# Tuning a minibinder against a plant Arf-GAP protein

The target is an Arf-GAP domain-containing protein from the asterids, a large group of flowering plants. The sequence used here may be just one domain of it.

Target sequence: MAASRRLRELQGKPGNKVCVDCAQKNPQWASVSYGIFMCLECSGKHRGLGVHISFVRSVTMDSWSEIQLKKMESGGNDALNAYLSQHGITKETDIVAKYNTSAAAAYRDKIQALAEGRPWREPPVVKETISNSNVCESSPFSISESSSMLERILYKR

The binder is a helical miniprotein of 66 residues.

Starting design: DIEEEIRKMLEKMSSQELDKAMMEEYEKFKKTGDFELFKKFERVYNEQRDKMYAEWFRKYGHLLQQ

Co-folded model of the target and the binder:
């Protein structure tokens, strides 16, 4: 249906009227990866993370597919921050550190599953790392996306 | 120059095609582990997105002057 109406309804929700990562009002940028709205400045930082961590779109300037709209409808700024808070990650946490966590990776999988109508199960406890702790040799690298595959194969860099 | 070849390919794409190509390149990266190619592709992808946003603003930005 009309993408602009669905996005406007989401933007009207109280939690979405303030950027997910700072205090800027009326965010016009979004990450479909988490179903969140963010200001221009934070959106730039998200684009620096890479599309595999955060897939950024402009509410006004981009075209929106049904799956992207479903991802936005599955999320919300307050929902993300509540989830991350349960894992010890505050709204004020640096964007690079915050979204490279295993908790953020789990949340991306949750949004994907909800948008596809699939069941989602919280993954096994993973403390603080985007780099998996069971690989001790070198870990300057994100590991959290290794959900259904052998973790080692996905993190060769 | 690989980035220039990527640029020639991506500049012909619509917004939806561009996004699909970027996600396909991520899937290839997951299989190959070629992080450097993925980074180069993403850099050019972001350049192309910025060109699209600039063009949109040139055409319609006056509608946001409220």
């Amino acid at each position: 249906m009309a993408a602009s109406r669905r996005l406007r309804e989401l933007q009207g929700k109280p939690g979405n009227k303030v950027c997910v990562d700072c205090a800027q009002k009326n965010p016009q940028w979004a990450s479909v990866s988490y179903g969140i709205f963010m200001c221009l400045e934070c959106s730039g930082k998200h684009r620096g993370l890479g599309v595999h961590i955060s897939f950024v779109r402009s509410v006004t300037m981009d075209s929106w597919s049904e799956i992207q709209l479903k991802k936005m409808e599955s999320g919300g700024n307050d929902a993300l921050n509540a989830y991350l808070s349960q894992h010890g990650i505050t709204k004020e946490t640096d964007i690079v550190a915050k979204y490279n966590t295993s908790a953020a990776a789990a949340y991306r999988d949750k949004i994907q599953a909800l948008a596809e109508g699939r069941p989602w199960r919280e993954p096994p406890v993973v403390k603080e790392t985007i780099s998996n702790s069971n690989v001790c040799e070198s870990s300057p690298f994100s590991i959290s996306e290794s959900s259904s595959m052998l973790e080692r194969i996905l993190y060769k860099r | 120059d690989i980035e220039e070849e990527i640029r020639k390919m991506l500049e012909k794409m619509s917004s939806q095609e561009l996004d699909k190509a970027m996600m396909e390149e991520y899937e290839k990266f997951k299989k190959t582990g070629d992080f450097e190619l993925f980074k180069k592709f993403e850099r050019v992808y972001n350049e192309q997105r910025d060109k699209m946003y600039a063009e949109w603003f040139r055409k319609y930005g006056h509608l946001l002057q409220q």

The site on the target includes a loop carrying Gly50, Val51, His52 and Phe55, with the charged Arg47, Arg57 and Asp62 nearby and a patch formed by Trp29, Ser58 and Met61. The binder meets it with its second and third helices. Every structure and outcome here is a computed prediction, untested in the lab. Each round applies mutations to the running best and is compared with it.

## Round 1

With Met22Ile + Phe57Tyr, predicted binding is stronger, and this becomes the running best. On helix 2, Ile22 rests against the target's Val51, as methionine did. On helix 3, Phe57 had no steady partner, whereas Tyr57 lies against the target's Ile153 and Leu154, and the binder's Tyr53 picks up Leu150. This added hydrophobic contact may outweigh two lost contacts with the loop, though neither mutation can be credited alone.

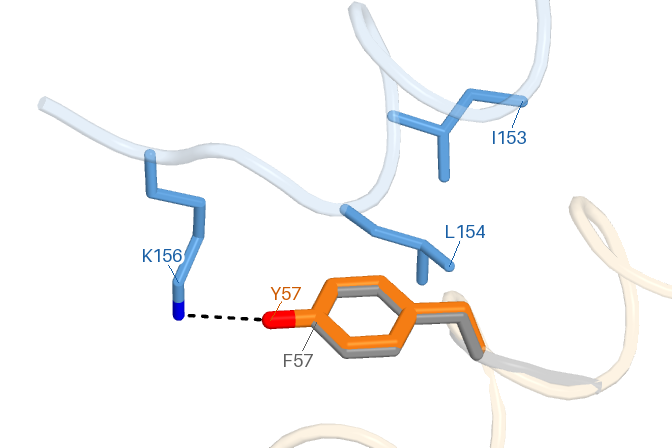
Phe57Tyr beside the target's Ile153, Leu154 and Lys156, with the old side chain in gray, the new in orange and target residues in blue. Each close-up shows one of several predicted models, with close polar atoms joined by dashes; the text follows the consensus of the predictions, so the two can differ.

## Round 2

Asp19Tyr + Lys39His comes out far behind in the prediction. The variant cannot be placed on the target with confidence. Asp19 on helix 2 touched the target's Phe55 and formed a salt bridge with Arg57, while Lys39 had no steady contact. Losing the negative charge is the likelier cause, since tyrosine cannot form that bridge.

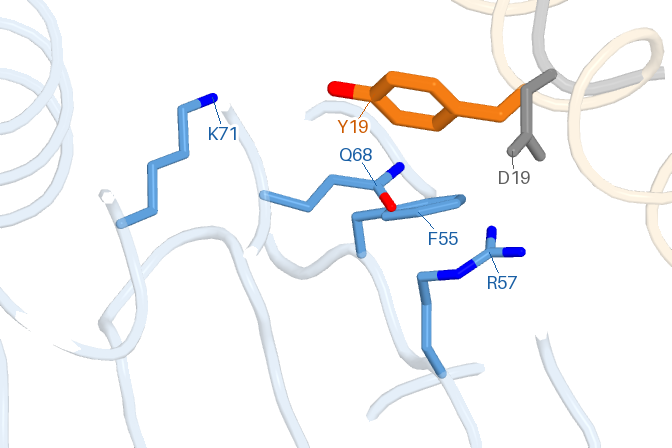
Asp19Tyr near the target's Phe55 and Arg57.

## Round 3

Predicted affinity falls with Asp50Glu + Ala54Val, both on helix 3. Glu50 keeps its charge but gives up the salt bridge to the target's Arg47, reaching toward Ser146, Met149 and the Leu150 backbone. Val54 sits more firmly on Ile153 than alanine did, but the binder's Asn46 loses its backbone hydrogen bond to Arg47. The new contacts seem a poor trade for two links to that arginine.

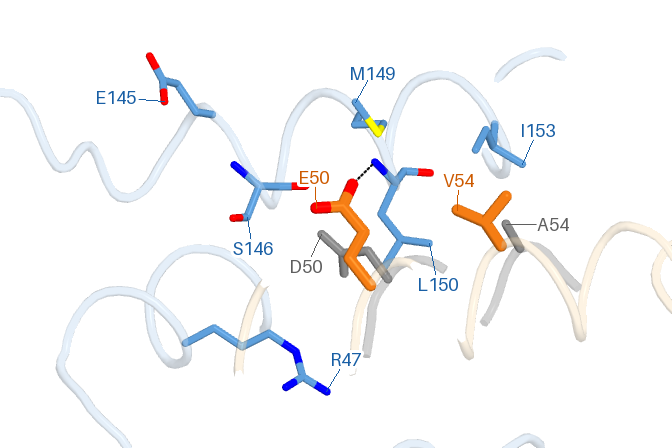
Asp50Glu + Ala54Val among the target's Arg47, Ser146, Met149, Leu150 and Ile153.

## Round 4

Ile22Met + Met23Val + Lys51Ile is inferior by the score. The restored Met22 still meets the target's Val51. The binder's Met23 and Lys51 only grazed Val51 and Met149, and their replacements have no steady partners. Such small contact changes do not single out a cause.

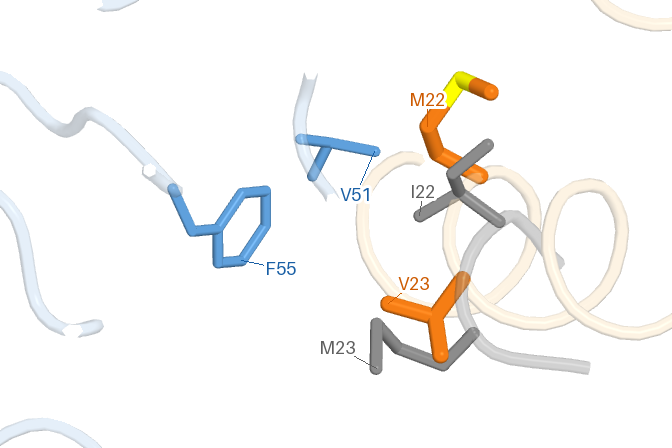
Ile22Met + Met23Val next to the target's Val51 and Phe55.

## Round 5

Phe38Tyr gives weaker predicted binding. Either ring at this helix 3 position only brushes the target's Val51 and His52, and the added hydroxyl finds no hydrogen bond there. The binder shifts, gaining contacts through helix 2 while its Tyr53 and Tyr57 leave the target's Leu150 and Leu154. The cost may lie in that movement.

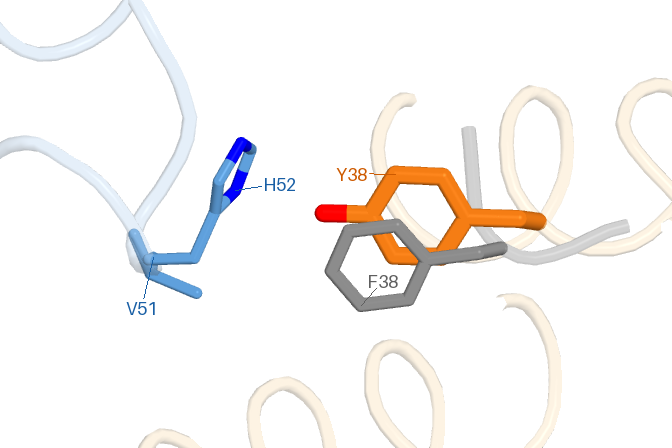
Phe38Tyr facing the target's Val51 and His52.

## Round 6

For Asn46Tyr + Tyr53Met + Tyr57Phe, predicted affinity falls sharply. No reliable complex emerges, so only the old contacts can guide us. Asn46 had a backbone hydrogen bond with the target's Arg47, and Tyr57 covered Ile153 and Leu154. Tyr53 had the most to lose, touching Trp29, Ser58, Met61 and Leu150 and hydrogen bonding to Asp62, but any of the three mutations could contribute.

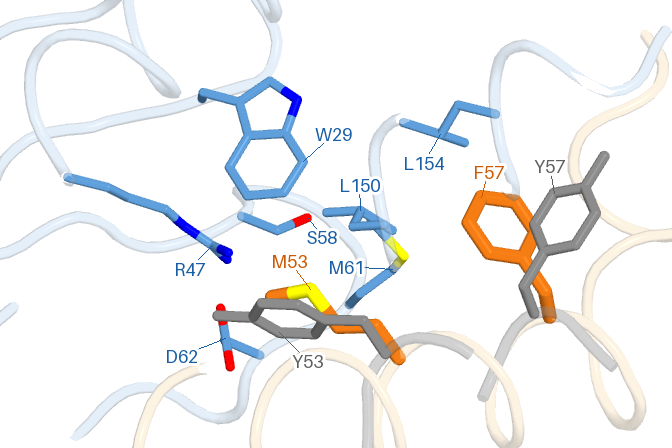
Tyr53Met + Tyr57Phe with the target's Trp29, Met61, Asp62, Leu150 and Leu154.

## Round 7

Tyr53Phe + Ala54Glu is far inferior by the score. Again the binder's placement is uncertain. Phenylalanine keeps the ring but lacks the hydroxyl that can bond to the target's Asp62. Glutamate puts a charge where alanine just reached the nonpolar Ile153. Either change could be damaging.

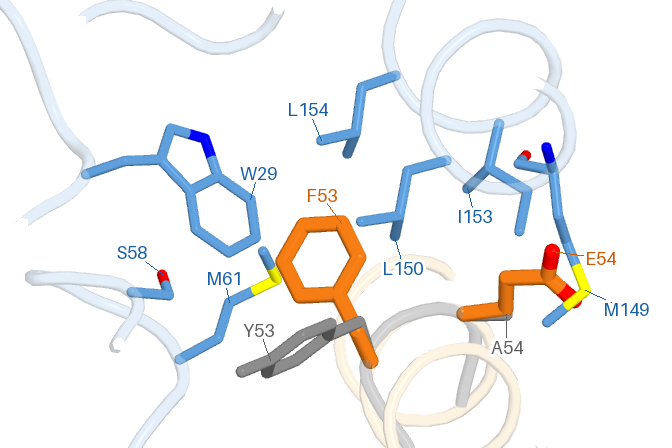
Tyr53Phe + Ala54Glu, laid onto the earlier pose, near the target's Trp29, Met61 and Ile153.

## Round 8

Asn46Trp comes out ahead in the prediction and becomes the running best. In place of a backbone hydrogen bond with the target's Arg47, this helix 3 residue now lies against both Arg47 and Val56. A broad indole ring suits an arginine's long side chain and a valine's methyl groups, so the gain plausibly comes from covering more surface.

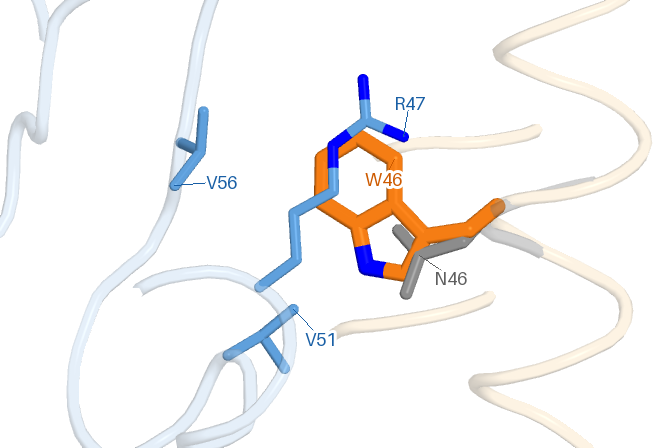
Asn46Trp beside the target's Arg47, Val51 and Val56.

## Round 9

Leu37Glu leaves predicted affinity about the same, so the running best keeps leucine. Neither side chain at this helix 3 position has a steady contact with the target, which probably explains why a new charge matters so little.

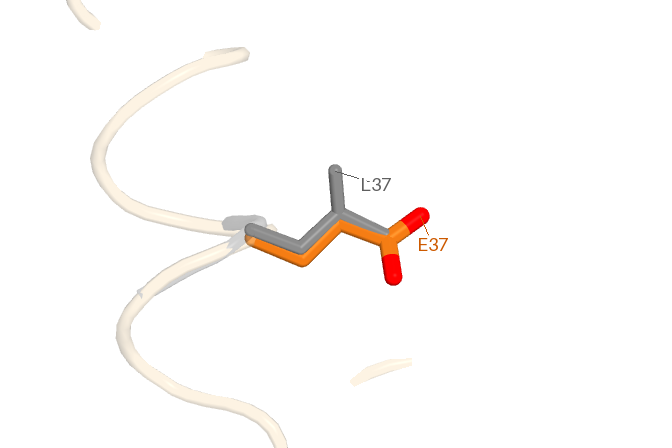
Leu37Glu, with no target residue close enough to draw.

## Round 10

Ser15Ala + Phe35Tyr + Tyr60Asn comes out roughly level in the prediction and is not carried forward. Ala15 gives up a faint contact with the target's Ser63, Tyr35 gains an equally faint one with His52, and binder position 60 has no steady partner either way. All three lie at or beyond the edge of the interface.

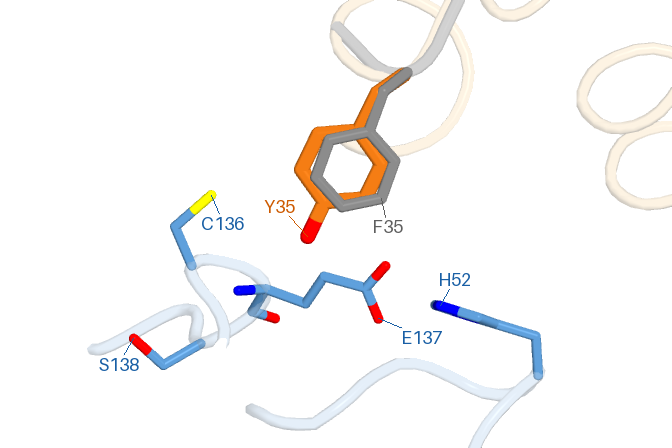
Phe35Tyr near the target's His52, Cys136, Glu137 and Ser138.

## Round 11

Predicted binding is essentially unchanged by Phe38Tyr + Trp46Gln, and the running best stays. Phe38 rested on the target's Val51, while Tyr38 now hydrogen bonds to His52, unlike in round 5. Gln46 loses tryptophan's contact with Val56 but hydrogen bonds to Arg47. The binder's Glu42 and Tyr45 also settle onto Val51. These gains may offset the missing indole, suggesting that the effect of Tyr38 depends on its surroundings.

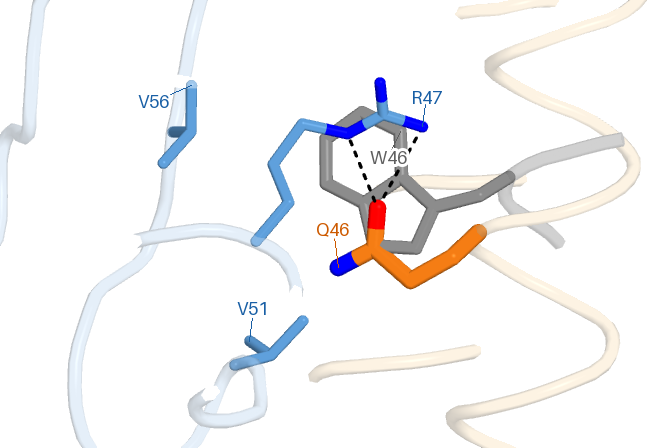
Trp46Gln beside the target's Arg47, Val51 and Val56.

## Round 12

With Glu17Gln + Tyr26Val + Gln65Asn, predicted affinity rises sharply, making this the running best. Binder positions 17 and 65 have no steady target contact before or after. On helix 2, Tyr26 touched only the target's His52, whereas Val26 meets both Val51 and His52. The binder shifts, bringing its Phe29 and Phe38 onto His52 and Glu42 onto Val51. The smaller side chain may let the loop nestle closer, though Tyr26Val is not tested alone.

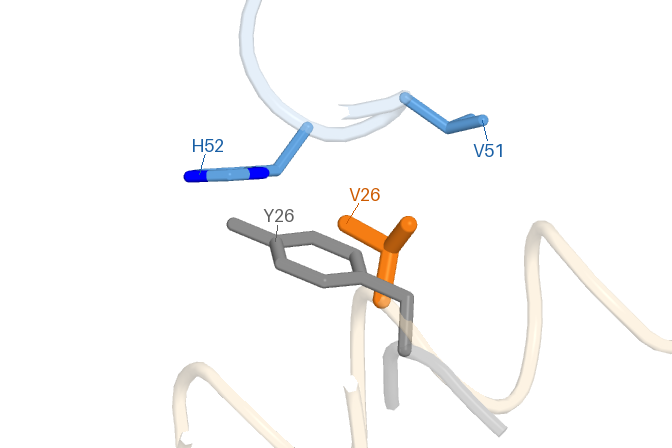
Tyr26Val against the target's Val51 and His52.

## Round 13

Ile22Ala + Phe38Leu + Tyr53Ala makes predicted binding much weaker. Ala22 keeps the target's Phe55 but loses Val51, while Leu38 still reaches His52. Ala53 only skims Met61 and Leu150, giving up Trp29, Ser58 and the hydrogen bond to Asp62. The binder moves, and its Trp46 and Trp56 lose Val51 and Thr60. Shrinking these side chains probably leaves both the loop and the Trp29 patch poorly covered.

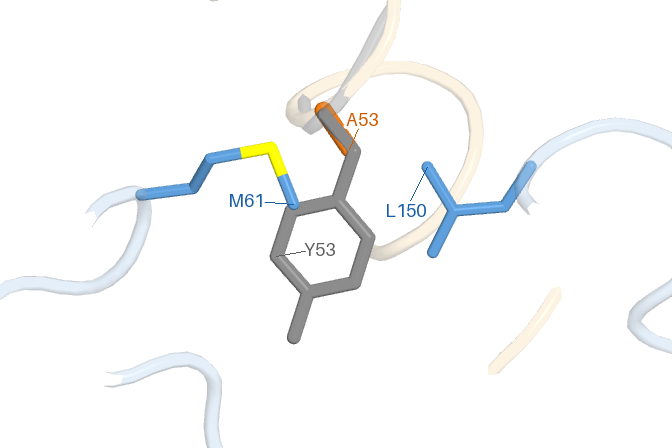
Tyr53Ala near the target's Met61 and Leu150.

## Round 14

The prediction puts Tyr53Val + Trp56Tyr far behind. In a shifted pose, both new helix 3 side chains touch only the target's Met61. Valine is too short to match tyrosine's reach and cannot hydrogen bond to Asp62, while Tyr56 drops tryptophan's contact with Thr60. Both losses may count.

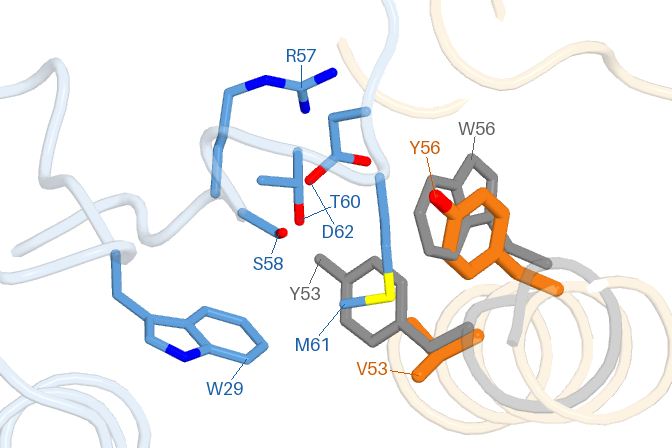
Tyr53Val + Trp56Tyr with the target's Trp29, Ser58, Thr60, Met61 and Asp62.

## Round 15

Glu42Asp is about equal by the score, so glutamate stays. The shorter acid on helix 3 no longer lies against the target's Gly50 and Val51, and it touches Phe141 as the binder shifts. It keeps the hydrogen bond to the Val51 backbone, which may matter more than side chain length.

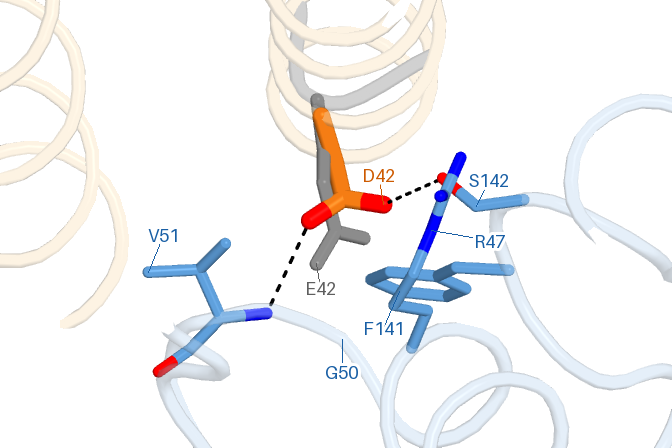
Glu42Asp near the target's Gly50, Val51 and Phe141.

## Round 16

Predicted affinity falls steeply with Ile22Pro + Phe38Arg. Pro22 still meets the target's Val51 and Phe55, but proline lacks a backbone NH and may distort helix 2. Arg38 hydrogen bonds to His52, where phenylalanine offered a ring to lean on. The pose changes, and the binder's Met23, Phe29 and Trp46 all lose contacts with the loop.

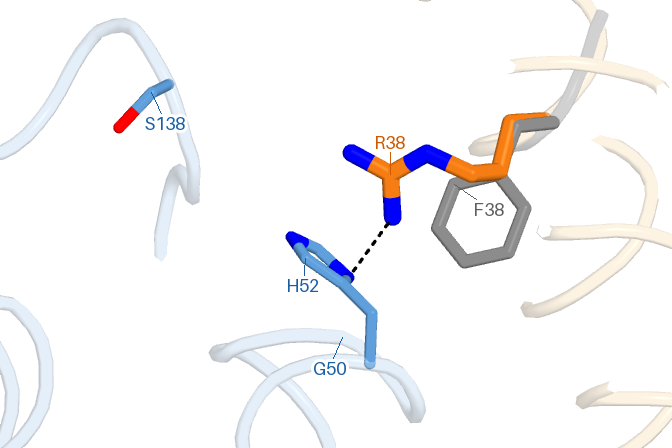
Phe38Arg near the target's Gly50, His52 and Ser138.

## Round 17

Phe29Asp + Tyr45Pro + Tyr53Phe ends up far behind in the prediction. The binder has no trustworthy placement, and there are several possible reasons. Asp29 removes a ring from the target's His52, Pro45 removes one from Phe55 and may kink helix 3, and Phe53 lacks the hydroxyl for Asp62.

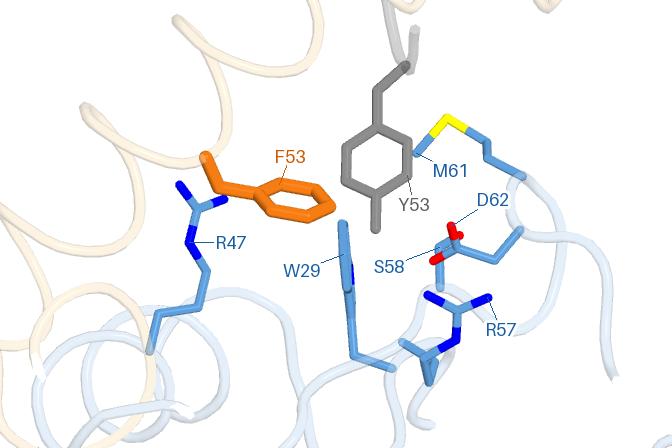
Tyr53Phe, laid onto the earlier pose, among the target's Trp29, Ser58, Met61 and Asp62.

## Round 18

Tyr53Met gives weaker predicted binding. Methionine still reaches the target's Trp29 and Met61 but loses Ser58 and Asp62, hydrogen bond included. The binder shifts, and a new bond from its Arg49 to the Val56 backbone does not make up the difference. This single mutation isolates the value of Tyr53 and suggests that hydrophobic bulk supplies only part of it.

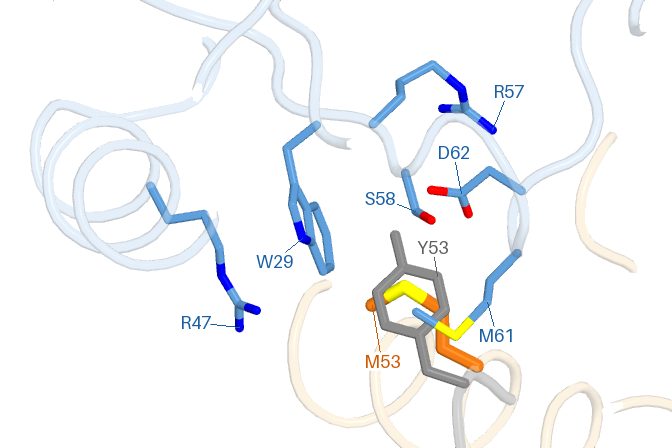
Tyr53Met among the target's Trp29, Ser58, Met61 and Asp62.

## Round 19

Val26Ser + Tyr53His + Trp56Thr is inferior by the score. His53 preserves much of tyrosine's role, including the hydrogen bond to the target's Asp62, though it loses Ser58. Ser26 leaves Val51 and only grazes His52, Thr56 keeps Met61 but not Thr60, and the binder's Trp46 slips off Val51 as the pose moves. Keeping the Asp62 bond is apparently not enough when contact thins out elsewhere.

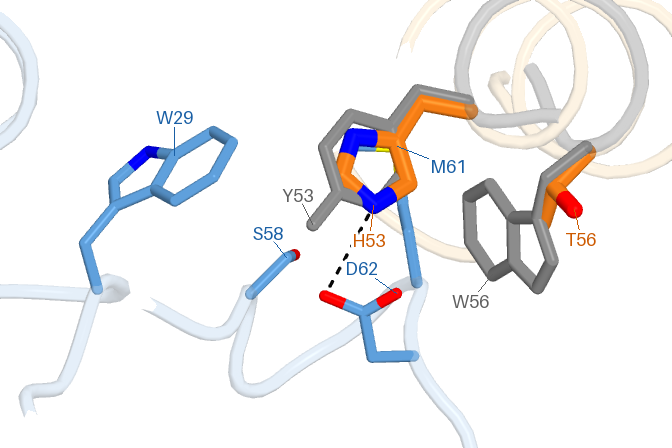
Tyr53His + Trp56Thr near the target's Trp29, Ser58, Met61 and Asp62.

## What this target wants

The best design overall comes from round 12 and carries Glu17Gln + Met22Ile + Tyr26Val + Asn46Trp + Phe57Tyr + Gln65Asn. It is far ahead of the start in the prediction, with a confidently modelled interface.

Final design: DIEEEIRKMLEKMSSQQLDKAIMEEVEKFKKTGDFELFKKFERVYWEQRDKMYAEWYRKYGHLLNQ

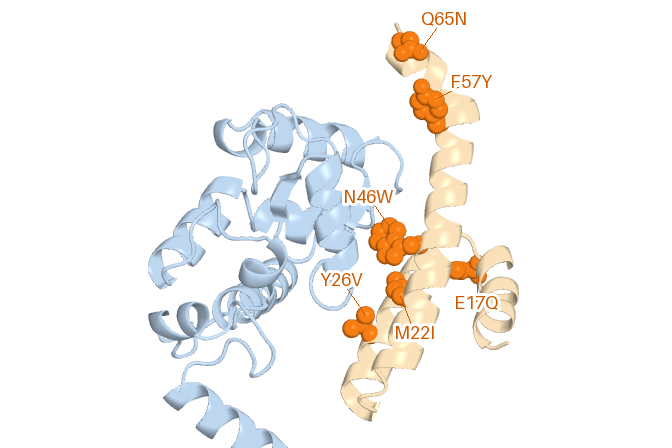
The final complex, with the target in pale blue, the binder in pale orange and side chains that differ from the start as orange spheres.

The predictions favor a close, largely hydrophobic fit around the target's Val51, His52 and Phe55. The binder supplies compact, branched side chains at Ile22 and Val26, supported by Met23 and the rings of Phe29, Phe38 and Tyr45. Trp46 covers the target's Arg47, Val51 and Val56, although glutamine there holds level when paired with Tyr38.

At binder position 53 they favor tyrosine, whose ring lies against the target's Trp29, Ser58 and Met61 and whose hydroxyl can bond to Asp62. Every variant replacing it falls behind, though only methionine is tested alone. Trp56 extends that patch over Thr60 and Met61. Tyr57 has no steady target contact in the final pose, so its lasting value is uncertain.

Salt bridges join the binder's Asp19, Arg49 and Asp50 to the target's Arg57, Asp62 and Arg47, respectively, and either acid at binder position 42 can bond to the Val51 backbone. The predictions argue against breaking the Asp19 or Asp50 bridges, placing proline in the contact helices, or stripping side chains in the heart of the interface down to alanine or serine, though these warnings rest on combined mutations. Outlying binder positions such as 37 and 60 appear to leave more room for change.